Designing a minibinder for a Chloroflexota response regulator receiver protein

The target, a response regulator receiver protein from Chloroflexota: MARVVCLSDTVSLVRLVREEATSCGHLLIPFPGSRLNDAFRQAVRQAMPDVVLFELTSTLDNPHIYFFLRSDQAMRSIPVIFLSPRPDLELLAAALGADGYLSLPLDRGALRATLRAYLDIPAPVDVLRIEVPRSTVQRYAALMQRPPVMAQVAAGLPVV

The starting minibinder: MTLEEKKQMHIDSLEYNYGRIIKTMKELAKTTDSKERERLIRMIEIATGYFNSSYKMAMKVLEQ

This is the structural model for those sequences.
């Protein structure tokens, strides 16, 4: 499980990203894209993101938020992906040093491929499917379609 | 956040931005292909525009 931060005021975009991230076994943590102030950098850092999806629109004409993230030593290595309908998005990402970009309207396949490329987290293991030919140890890992408690802690999943 | 921490955050942000502009200018200085030079110049223009916006915001904080 990885933590995906999404900075956007576009409700339909956030919903689509949440659906896709959740289907891939990730947690979506949304932040508003407008009216972010300096204190939101602290809140984003505390979310401990593995990747940041940053919507660039005229309503998010707030370049200092992006630069606050990139200049923070704790956040410096975290990939930032621009989301935008701008025709010059590739050039903008290059100019500002973003790690990648996705054109809007967002294609679910492109989003899924991007999340896999940056998070390197496999799809949930399907061991509960009746092909389990194995010992009791492997069966308990598949029993609830949840990893064992120790594996949940190591992967950042909530303990159930 | 204290005012002093906020000032430092704005300074760090400007340093990051300016560093990227200088890096792109250094690449422009080494590049001979005319299409790639045009691309680098456009990148500098974009980054400078965003730097100027961040600079204006930073000055409002630094003047406090």
């Amino acid at each position: 499980m990885a933590r995906v931060v999404c900075l956007s005021d576009t409700v339909s975009l956030v919903r689509l990203v949440r659906e896709e991230a959740t289907s891939c076994g990730h947690l979506l943590i949304p932040f508003p894209g407008s009216r972010l102030n300096d204190a939101f950098r602290q809140a984003v850092r505390q979310a401990m993101p593995d990747v940041v999806l940053f919507e660039l629109t005229s309503t998010l004409d707030n370049p200092h938020i992006y630069f606050f993230l990139r200049s923070d030593q704790a956040m410096r290595s975290i990939p930032v992906i621009f989301l935008s309908p701008r025709p010059d998005l590739e050039l903008l990402a290059a100019a500002l040093g973003a790690d990648g970009y996705l054109s809007l309207p967002l294609d679910r396949g492109a989003l899924r491929a991007t999340l896999r490329a940056y998070l390197d987290i496999p799809a949930p293991v399907d061991v509960l499917r009746i092909e389990v030919p194995r010992s009791t140890v492997q069966r308990y890992a598949a029993l609830m379609q949840r990893p064992p408690v120790m594996a949940q802690v190591a992967a950042g999943l909530p303990v159930v | 956040m204290t005012l002093e921490e906020k000032k430092q955050m704005h300074i760090d942000s400007l340093e990051y931005n300016y560093g990227r502009i200088i890096k792109t200018m250094k690449e422009l200085a080494k590049t001979t292909d005319s299409k790639e030079r045009e691309r680098l110049i456009r990148m500098i223009e974009i980054a400078t525009g965003y730097f100027n916006s961040s600079y204006k915001m930073a000055m409002k904080v630094l003047e406090q």

All structures and effects here come from computation, and none from experiment.

Round 1. Q: The starting design is our first reference, the design to beat. What does arginine in place of its Met43 do to affinity for the target? A: It lowers predicted affinity sharply. On the binder's second helix, Met43 lies against the target's Leu91, Ala94 and Ala95, and arginine reaches the same residues. The likely trouble is a positive charge on a nonpolar patch that cannot compensate for it.

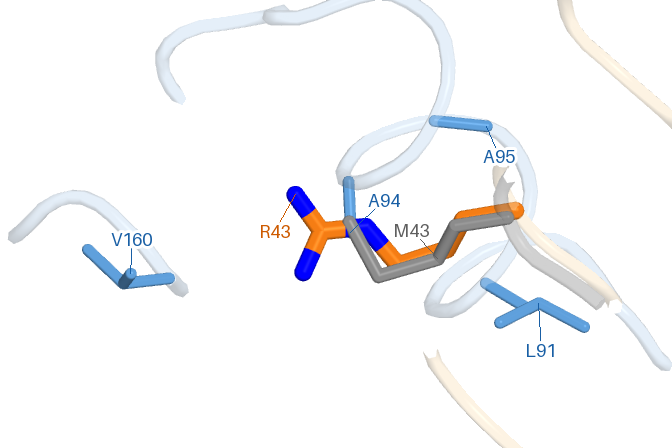
Arginine in place of Met43 near the target's Leu91, Ala94 and Ala95, with the old side chain gray, the new one orange and target residues blue. In every panel, a dashed line is a polar contact in that particular model; only those that persist from model to model count as bonds in the text.

Round 2. Q: How does binding change with tryptophan in place of Tyr50 and glutamate in place of Ser53, both on the second helix? A: Predicted binding erodes. Tyr50 nestles among the target's Pro63, Phe67, Leu92 and Leu96; tryptophan keeps these and adds Leu56. Glu53 meets the target's Leu60, where serine had no steady partner. Added contact does not help, perhaps because the larger ring fits awkwardly or the acid sits poorly beside a leucine.

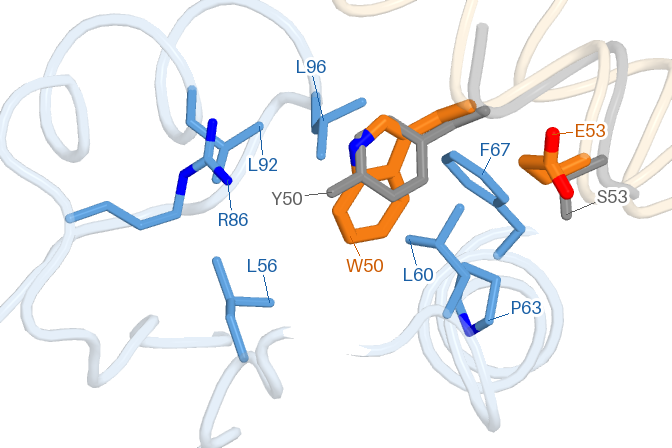
Tryptophan in place of Tyr50 and glutamate in place of Ser53, with the target's Leu56, Leu60, Pro63, Phe67, Leu92 and Leu96.

Round 3. Q: Does binding get better or worse with leucine in place of Lys6 and lysine in place of Asn17, both on the first helix? A: Much worse, most likely. In the reference, Lys6 touches the target's Asp38 and Asn17 its Phe67. The variant docks differently, with Leu6 grazing the target's Tyr140 and Lys17 lying against Asp99 while hydrogen bonding to the backbone of Ala98. Either replacement could be behind the move.

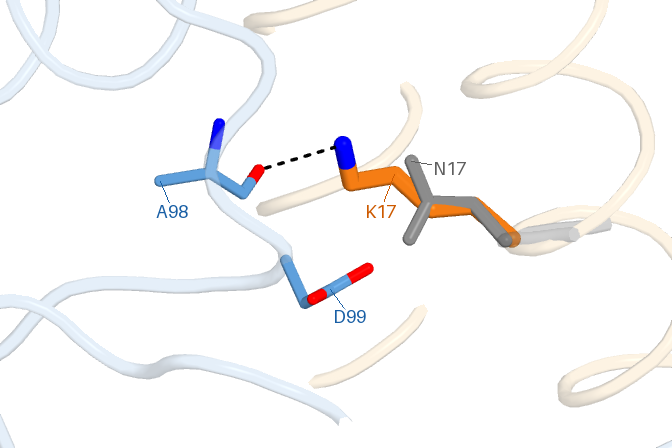
Lysine in place of Asn17 near the target's Ala98 and Asp99, with the old binder overlaid on the new pose.

Round 4. Q: What is the expected outcome of tyrosine in place of Arg39 and lysine in place of Tyr50? A: Probably greatly diminished binding, with no reliable docking arrangement found. In the reference, Arg39 on the second helix forms a salt bridge with the target's Glu90 and touches Leu91. Tyrosine cannot supply that charge, while lysine at 50 would bring one into a hydrophobic hollow. Both are plausible causes.

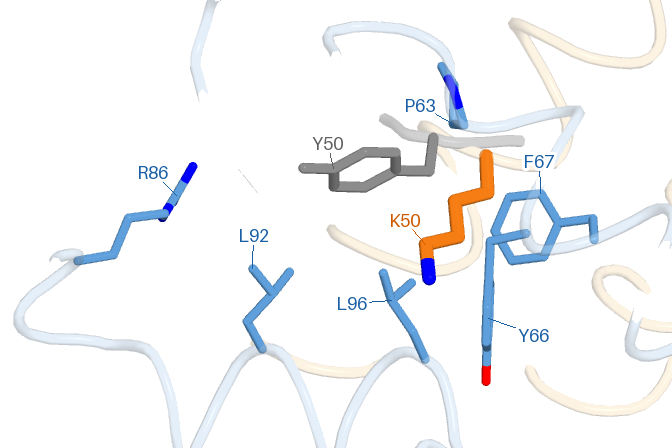
Lysine in place of Tyr50, overlaid on the reference pose, with the target's Pro63, Phe67, Leu92 and Leu96.

Round 5. Q: True or false: with tryptophan in place of Tyr16, the design binds less tightly than the reference? A: False; it is predicted to bind more tightly. From the first helix, Tyr16 rests on the target's Phe67, Arg70 and Ser71. Tryptophan keeps them and extends to Tyr66, so its broader ring seems to cover this partly aromatic surface better. This variant becomes the reference.

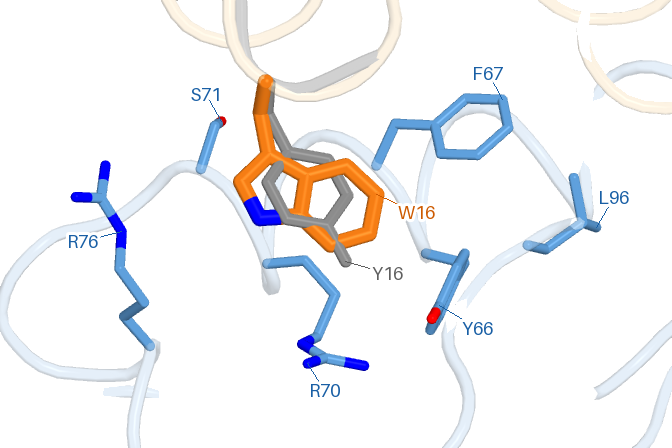
Tryptophan in place of Tyr16, with the target's Tyr66, Phe67, Arg70 and Ser71.

Round 6. Q: What does methionine in place of Arg42 do to affinity? A: It lowers it, the prediction says. Both side chains reach from the second helix to the target's Leu91, so the local contact explains little. Elsewhere, the binder's Ser13 loses touch with the target's Phe67, and its Ser54 loses a hydrogen bond to His64, suggesting a subtle change in seating.

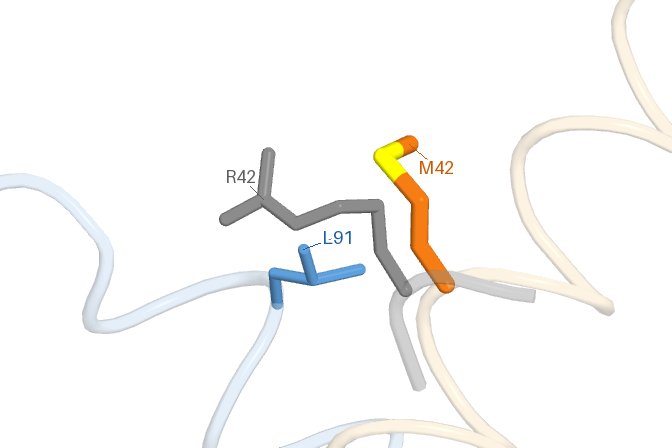
Methionine in place of Arg42, beside the target's Leu91.

Round 7. Q: How do asparagine in place of Met1 and aspartate in place of Ser54 change binding? A: They are expected to weaken it. At the binder's looped tip, Asn1 touches the target's Asp38 just as methionine does. On the second helix, Asp54 gives up serine's hydrogen bond to the target's His64 and sits against Phe67. An acid beside an aromatic face looks a poor trade, though the pairing leaves its share uncertain.

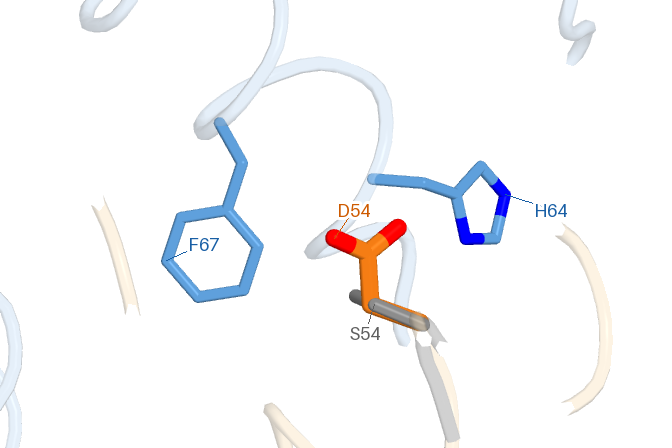
Aspartate in place of Ser54, with the target's His64 and Phe67.

Round 8. Q: Is binding better or worse with serine in place of Arg20? A: Worse, most likely. Arg20 stretches from the first helix to hydrogen bond with the backbone of the target's Ala94 and lie against Gly97. Serine only brushes Ala95, and appears too short to bridge the gap.

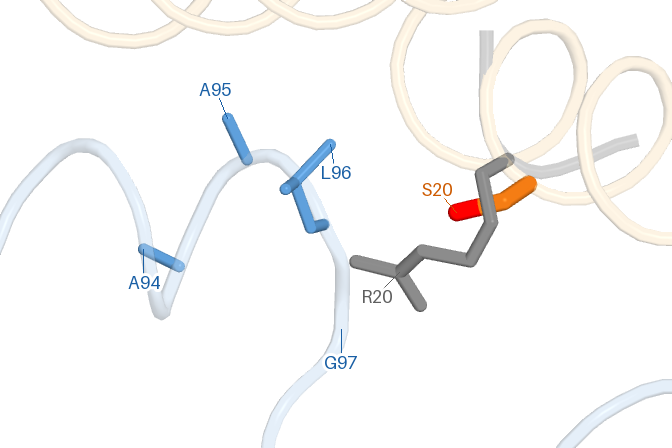
Serine in place of Arg20, with the target's Ala94, Ala95, Leu96 and Gly97.

Round 9. Q: What should we expect from tyrosine in place of His10 and glutamate in place of Ile46? A: Probably a large loss of binding. His10, on the first helix, meets the target's Phe68, and Ile46, on the second, covers Leu91 and Ala95. The variant adopts another pose, where neither new residue has a lasting partner. Putting an acid on that greasy patch is a reasonable suspect, but tyrosine may contribute too.

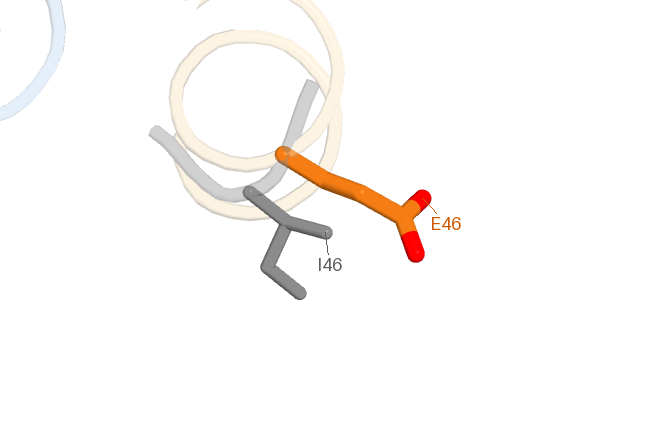
Glutamate in place of Ile46, with the old binder overlaid on the new pose and no target residue close enough to draw.

Round 10. Q: True or false: tyrosine in place of Trp16, together with glutamine in place of Arg20, loosens binding? A: True, as modelled. Going back to tyrosine surrenders the contact with the target's Tyr66, undoing round 5. Gln20 loses the backbone hydrogen bond to the target's Ala94 and only skims Ala95, Leu96 and Gly97. That echoes round 8, although the change at 16 might account for the drop by itself.

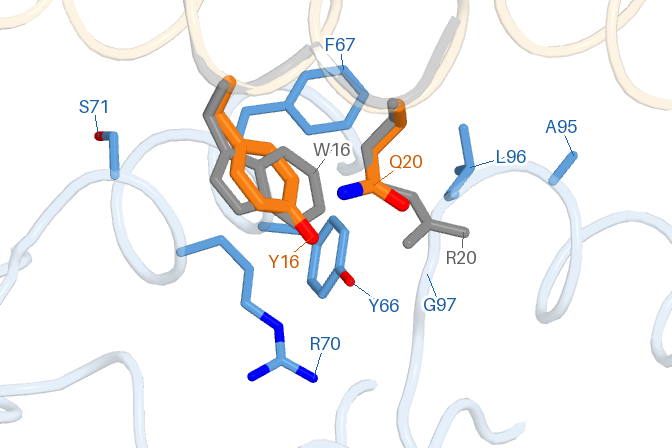
Tyrosine in place of Trp16 and glutamine in place of Arg20, with the target's Tyr66, Phe67, Arg70, Ser71, Ala95, Leu96 and Gly97.

Round 11. Q: What do phenylalanine in place of Met9 and glutamate in place of Met43 do to affinity? A: They cut predicted affinity steeply. Met9, on the first helix, normally lies against the target's Arg41 and Phe68. Here the binder settles differently, with Phe9 just grazing the target's Val153 and Glu43 holding on to nothing. The result fits round 1's hint that position 43 dislikes charge, but does not isolate it.

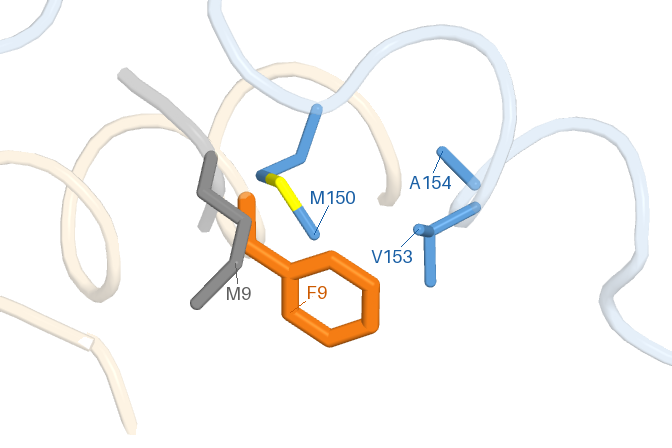
Phenylalanine in place of Met9 near the target's Met150, Val153 and Ala154, with the old binder overlaid on the new pose.

Round 12. Q: How does phenylalanine in place of Ser13 change binding? A: It erodes computed binding badly. Ser13, on the first helix, sits close against the target's Phe67 and Phe68. The new ring reaches Pro63, His64 and Phe67, but the pose shifts: the binder's Met9 and His10 both leave Phe68, and Met9 leaves Arg41 too. A bulky residue here seems to pry this end of the helix away.

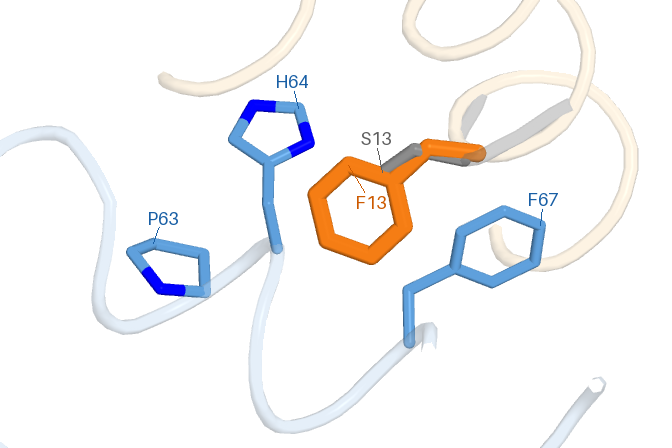
Phenylalanine in place of Ser13, with the target's Pro63, His64 and Phe67.

Round 13. Q: Does binding get better or worse with serine in place of Asn17? A: Most likely neither. Serine touches the target's Phe67 as asparagine does, and the binder's Ser54 also picks up that ring. Position 17 apparently tolerates a smaller polar side chain. The reference keeps asparagine.

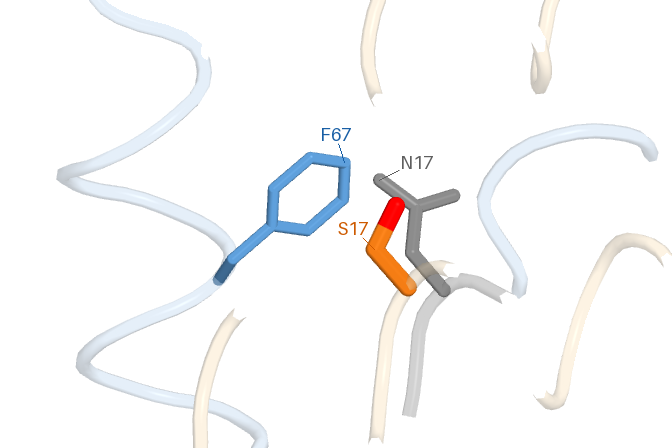
Serine in place of Asn17, beside the target's Phe67.

Round 14. Q: What is the expected outcome of glutamate in place of Trp16? A: Probably much weaker binding. Glutamate stays in touch with the target's Arg70 but abandons Tyr66, Phe67 and Ser71. An acid near an arginine sounds attractive, yet no salt bridge appears, and broad ring contact seems to be what this spot rewards.

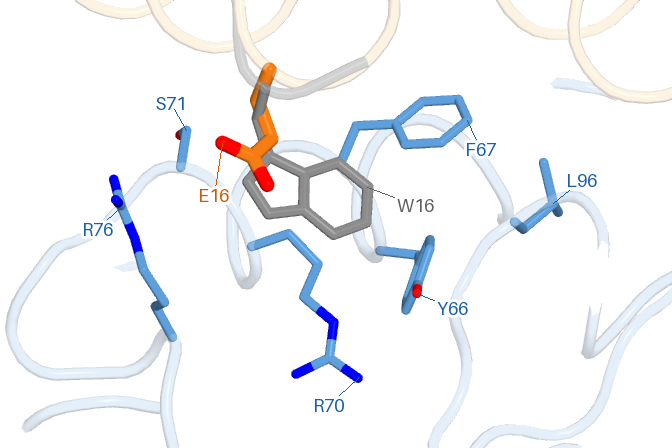
Glutamate in place of Trp16, with the target's Tyr66, Phe67, Arg70 and Ser71.

Round 15. Q: True or false: glutamine in place of Asn17 plus leucine in place of Met57 gives looser binding than the reference? A: False; the prediction is tighter binding. Gln17 still meets the target's Phe67. Leu57, late in the second helix, keeps methionine's contact with the target's His64 but drops Leu36. These contacts do not explain the gain. Both new residues favor helices, which may help, but neither can be credited alone. Both go forward into the new reference.

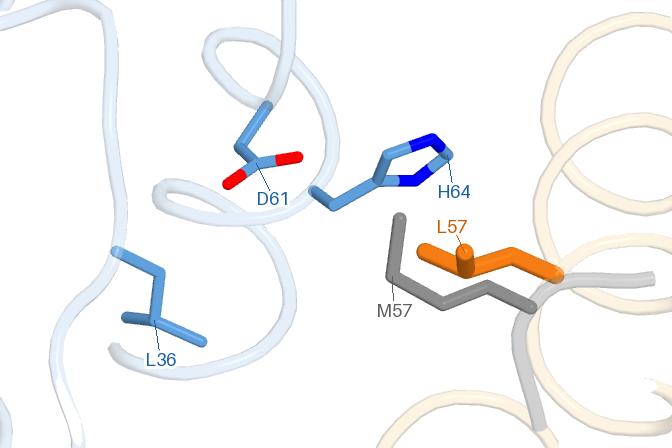
Leucine in place of Met57, with the target's Leu36, Asp61 and His64.

Round 16. Q: What do phenylalanine in place of Met9 and lysine in place of Arg20 do to affinity? A: They lower it in the model. Met9 now spans the target's Leu36, Arg41 and Phe68, whereas phenylalanine holds only Phe68. Lys20 preserves the hydrogen bond to the backbone of the target's Ala94 but loses Gly97. The pose shifts, and the binder's Trp16 slips off Ser71. A rigid ring may suit position 9 poorly, though it is never tried alone.

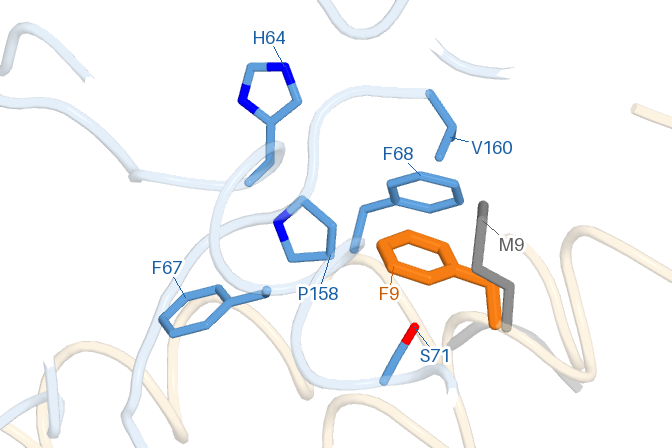
Phenylalanine in place of Met9, with the target's His64, Phe67, Phe68 and Ser71.

Round 17. Q: How does phenylalanine in place of Met43 change binding? A: It weakens predicted binding. The ring covers the same Leu91, Ala94 and Ala95 on the target, but the binder's Arg39 loses both its Glu90 salt bridge and its contact with Leu91. The binder's Arg20 also leaves Gly97, while gaining a hydrogen bond to the backbone of Ala95. Being nonpolar seems insufficient here, as a stiff, bulky group disturbs its neighbors.

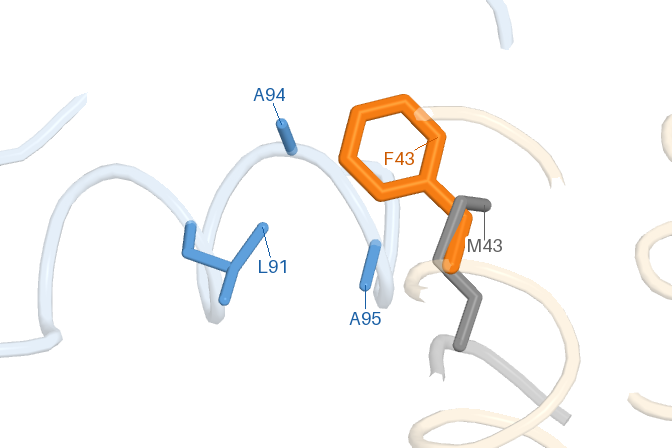
Phenylalanine in place of Met43, with the target's Leu91, Ala94 and Ala95.

Round 18. Q: Is binding better or worse with methionine in place of Arg42 and histidine in place of Ser54? A: Far worse, most likely, and the variant finds no dependable pose. Methionine at 42 was already unfavorable in round 6. Histidine may add to the damage by crowding the spot where serine hydrogen bonds to the target's His64, but without a trustworthy structure that remains a guess.

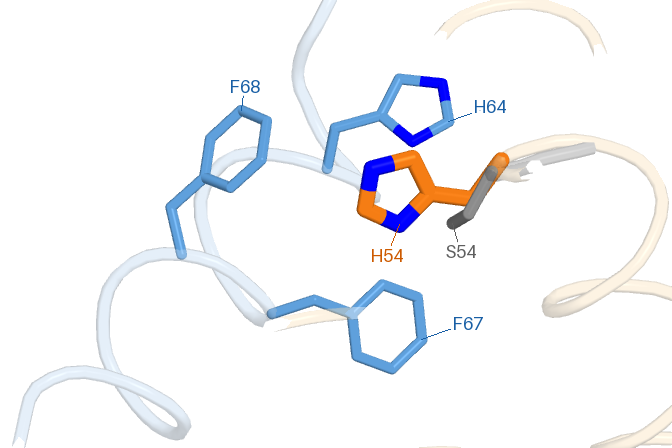
Histidine in place of Ser54, overlaid on the reference pose, with the target's His64, Phe67 and Phe68.

The best design overall comes from round 15 and carries Trp16, Gln17 and Leu57. It is predicted to bind far better than the starting design, through a confidently modelled interface.

Its sequence: MTLEEKKQMHIDSLEWQYGRIIKTMKELAKTTDSKERERLIRMIEIATGYFNSSYKLAMKVLEQ

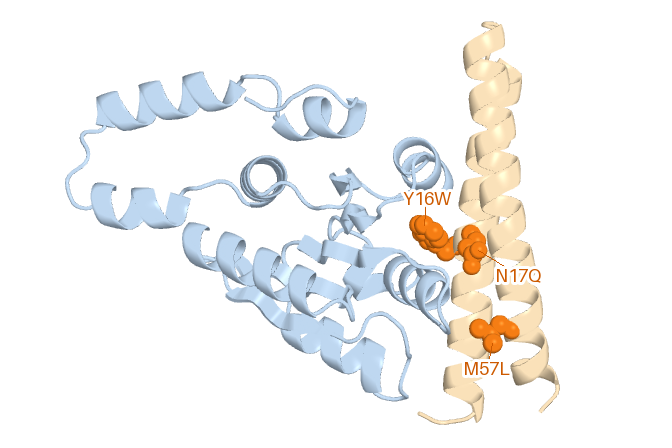
The final complex, with the target pale blue, the binder pale orange and side chains that differ from the start as orange spheres.

So what does this target want? On the binder's first helix, the predictions favor a broad aromatic at 16, with tryptophan the best tried, over the target's Tyr66, Phe67, Arg70 and Ser71. They favor a small residue at 13 and a long arginine at 20 that reaches the backbone of the target's Ala94. Neutral polar residues suit 17, and Met9 and His10 hold the target's Phe68, although those two were only changed alongside other replacements.

On the second helix, the predictions favor flexible, nonpolar Met43 on the target's Leu91, Ala94 and Ala95, with Arg42 beside it. Paired replacements give less direct support for Ile46 on that same patch, Tyr50 in the hydrophobic hollow, Arg39 opposite the target's Glu90, and Ser54 and Leu57 at its His64. They argue against charge at 43 and probably at 46 and 50, an acid at 16, bulky rings at 13 or 43, and shortening the side chain at 20.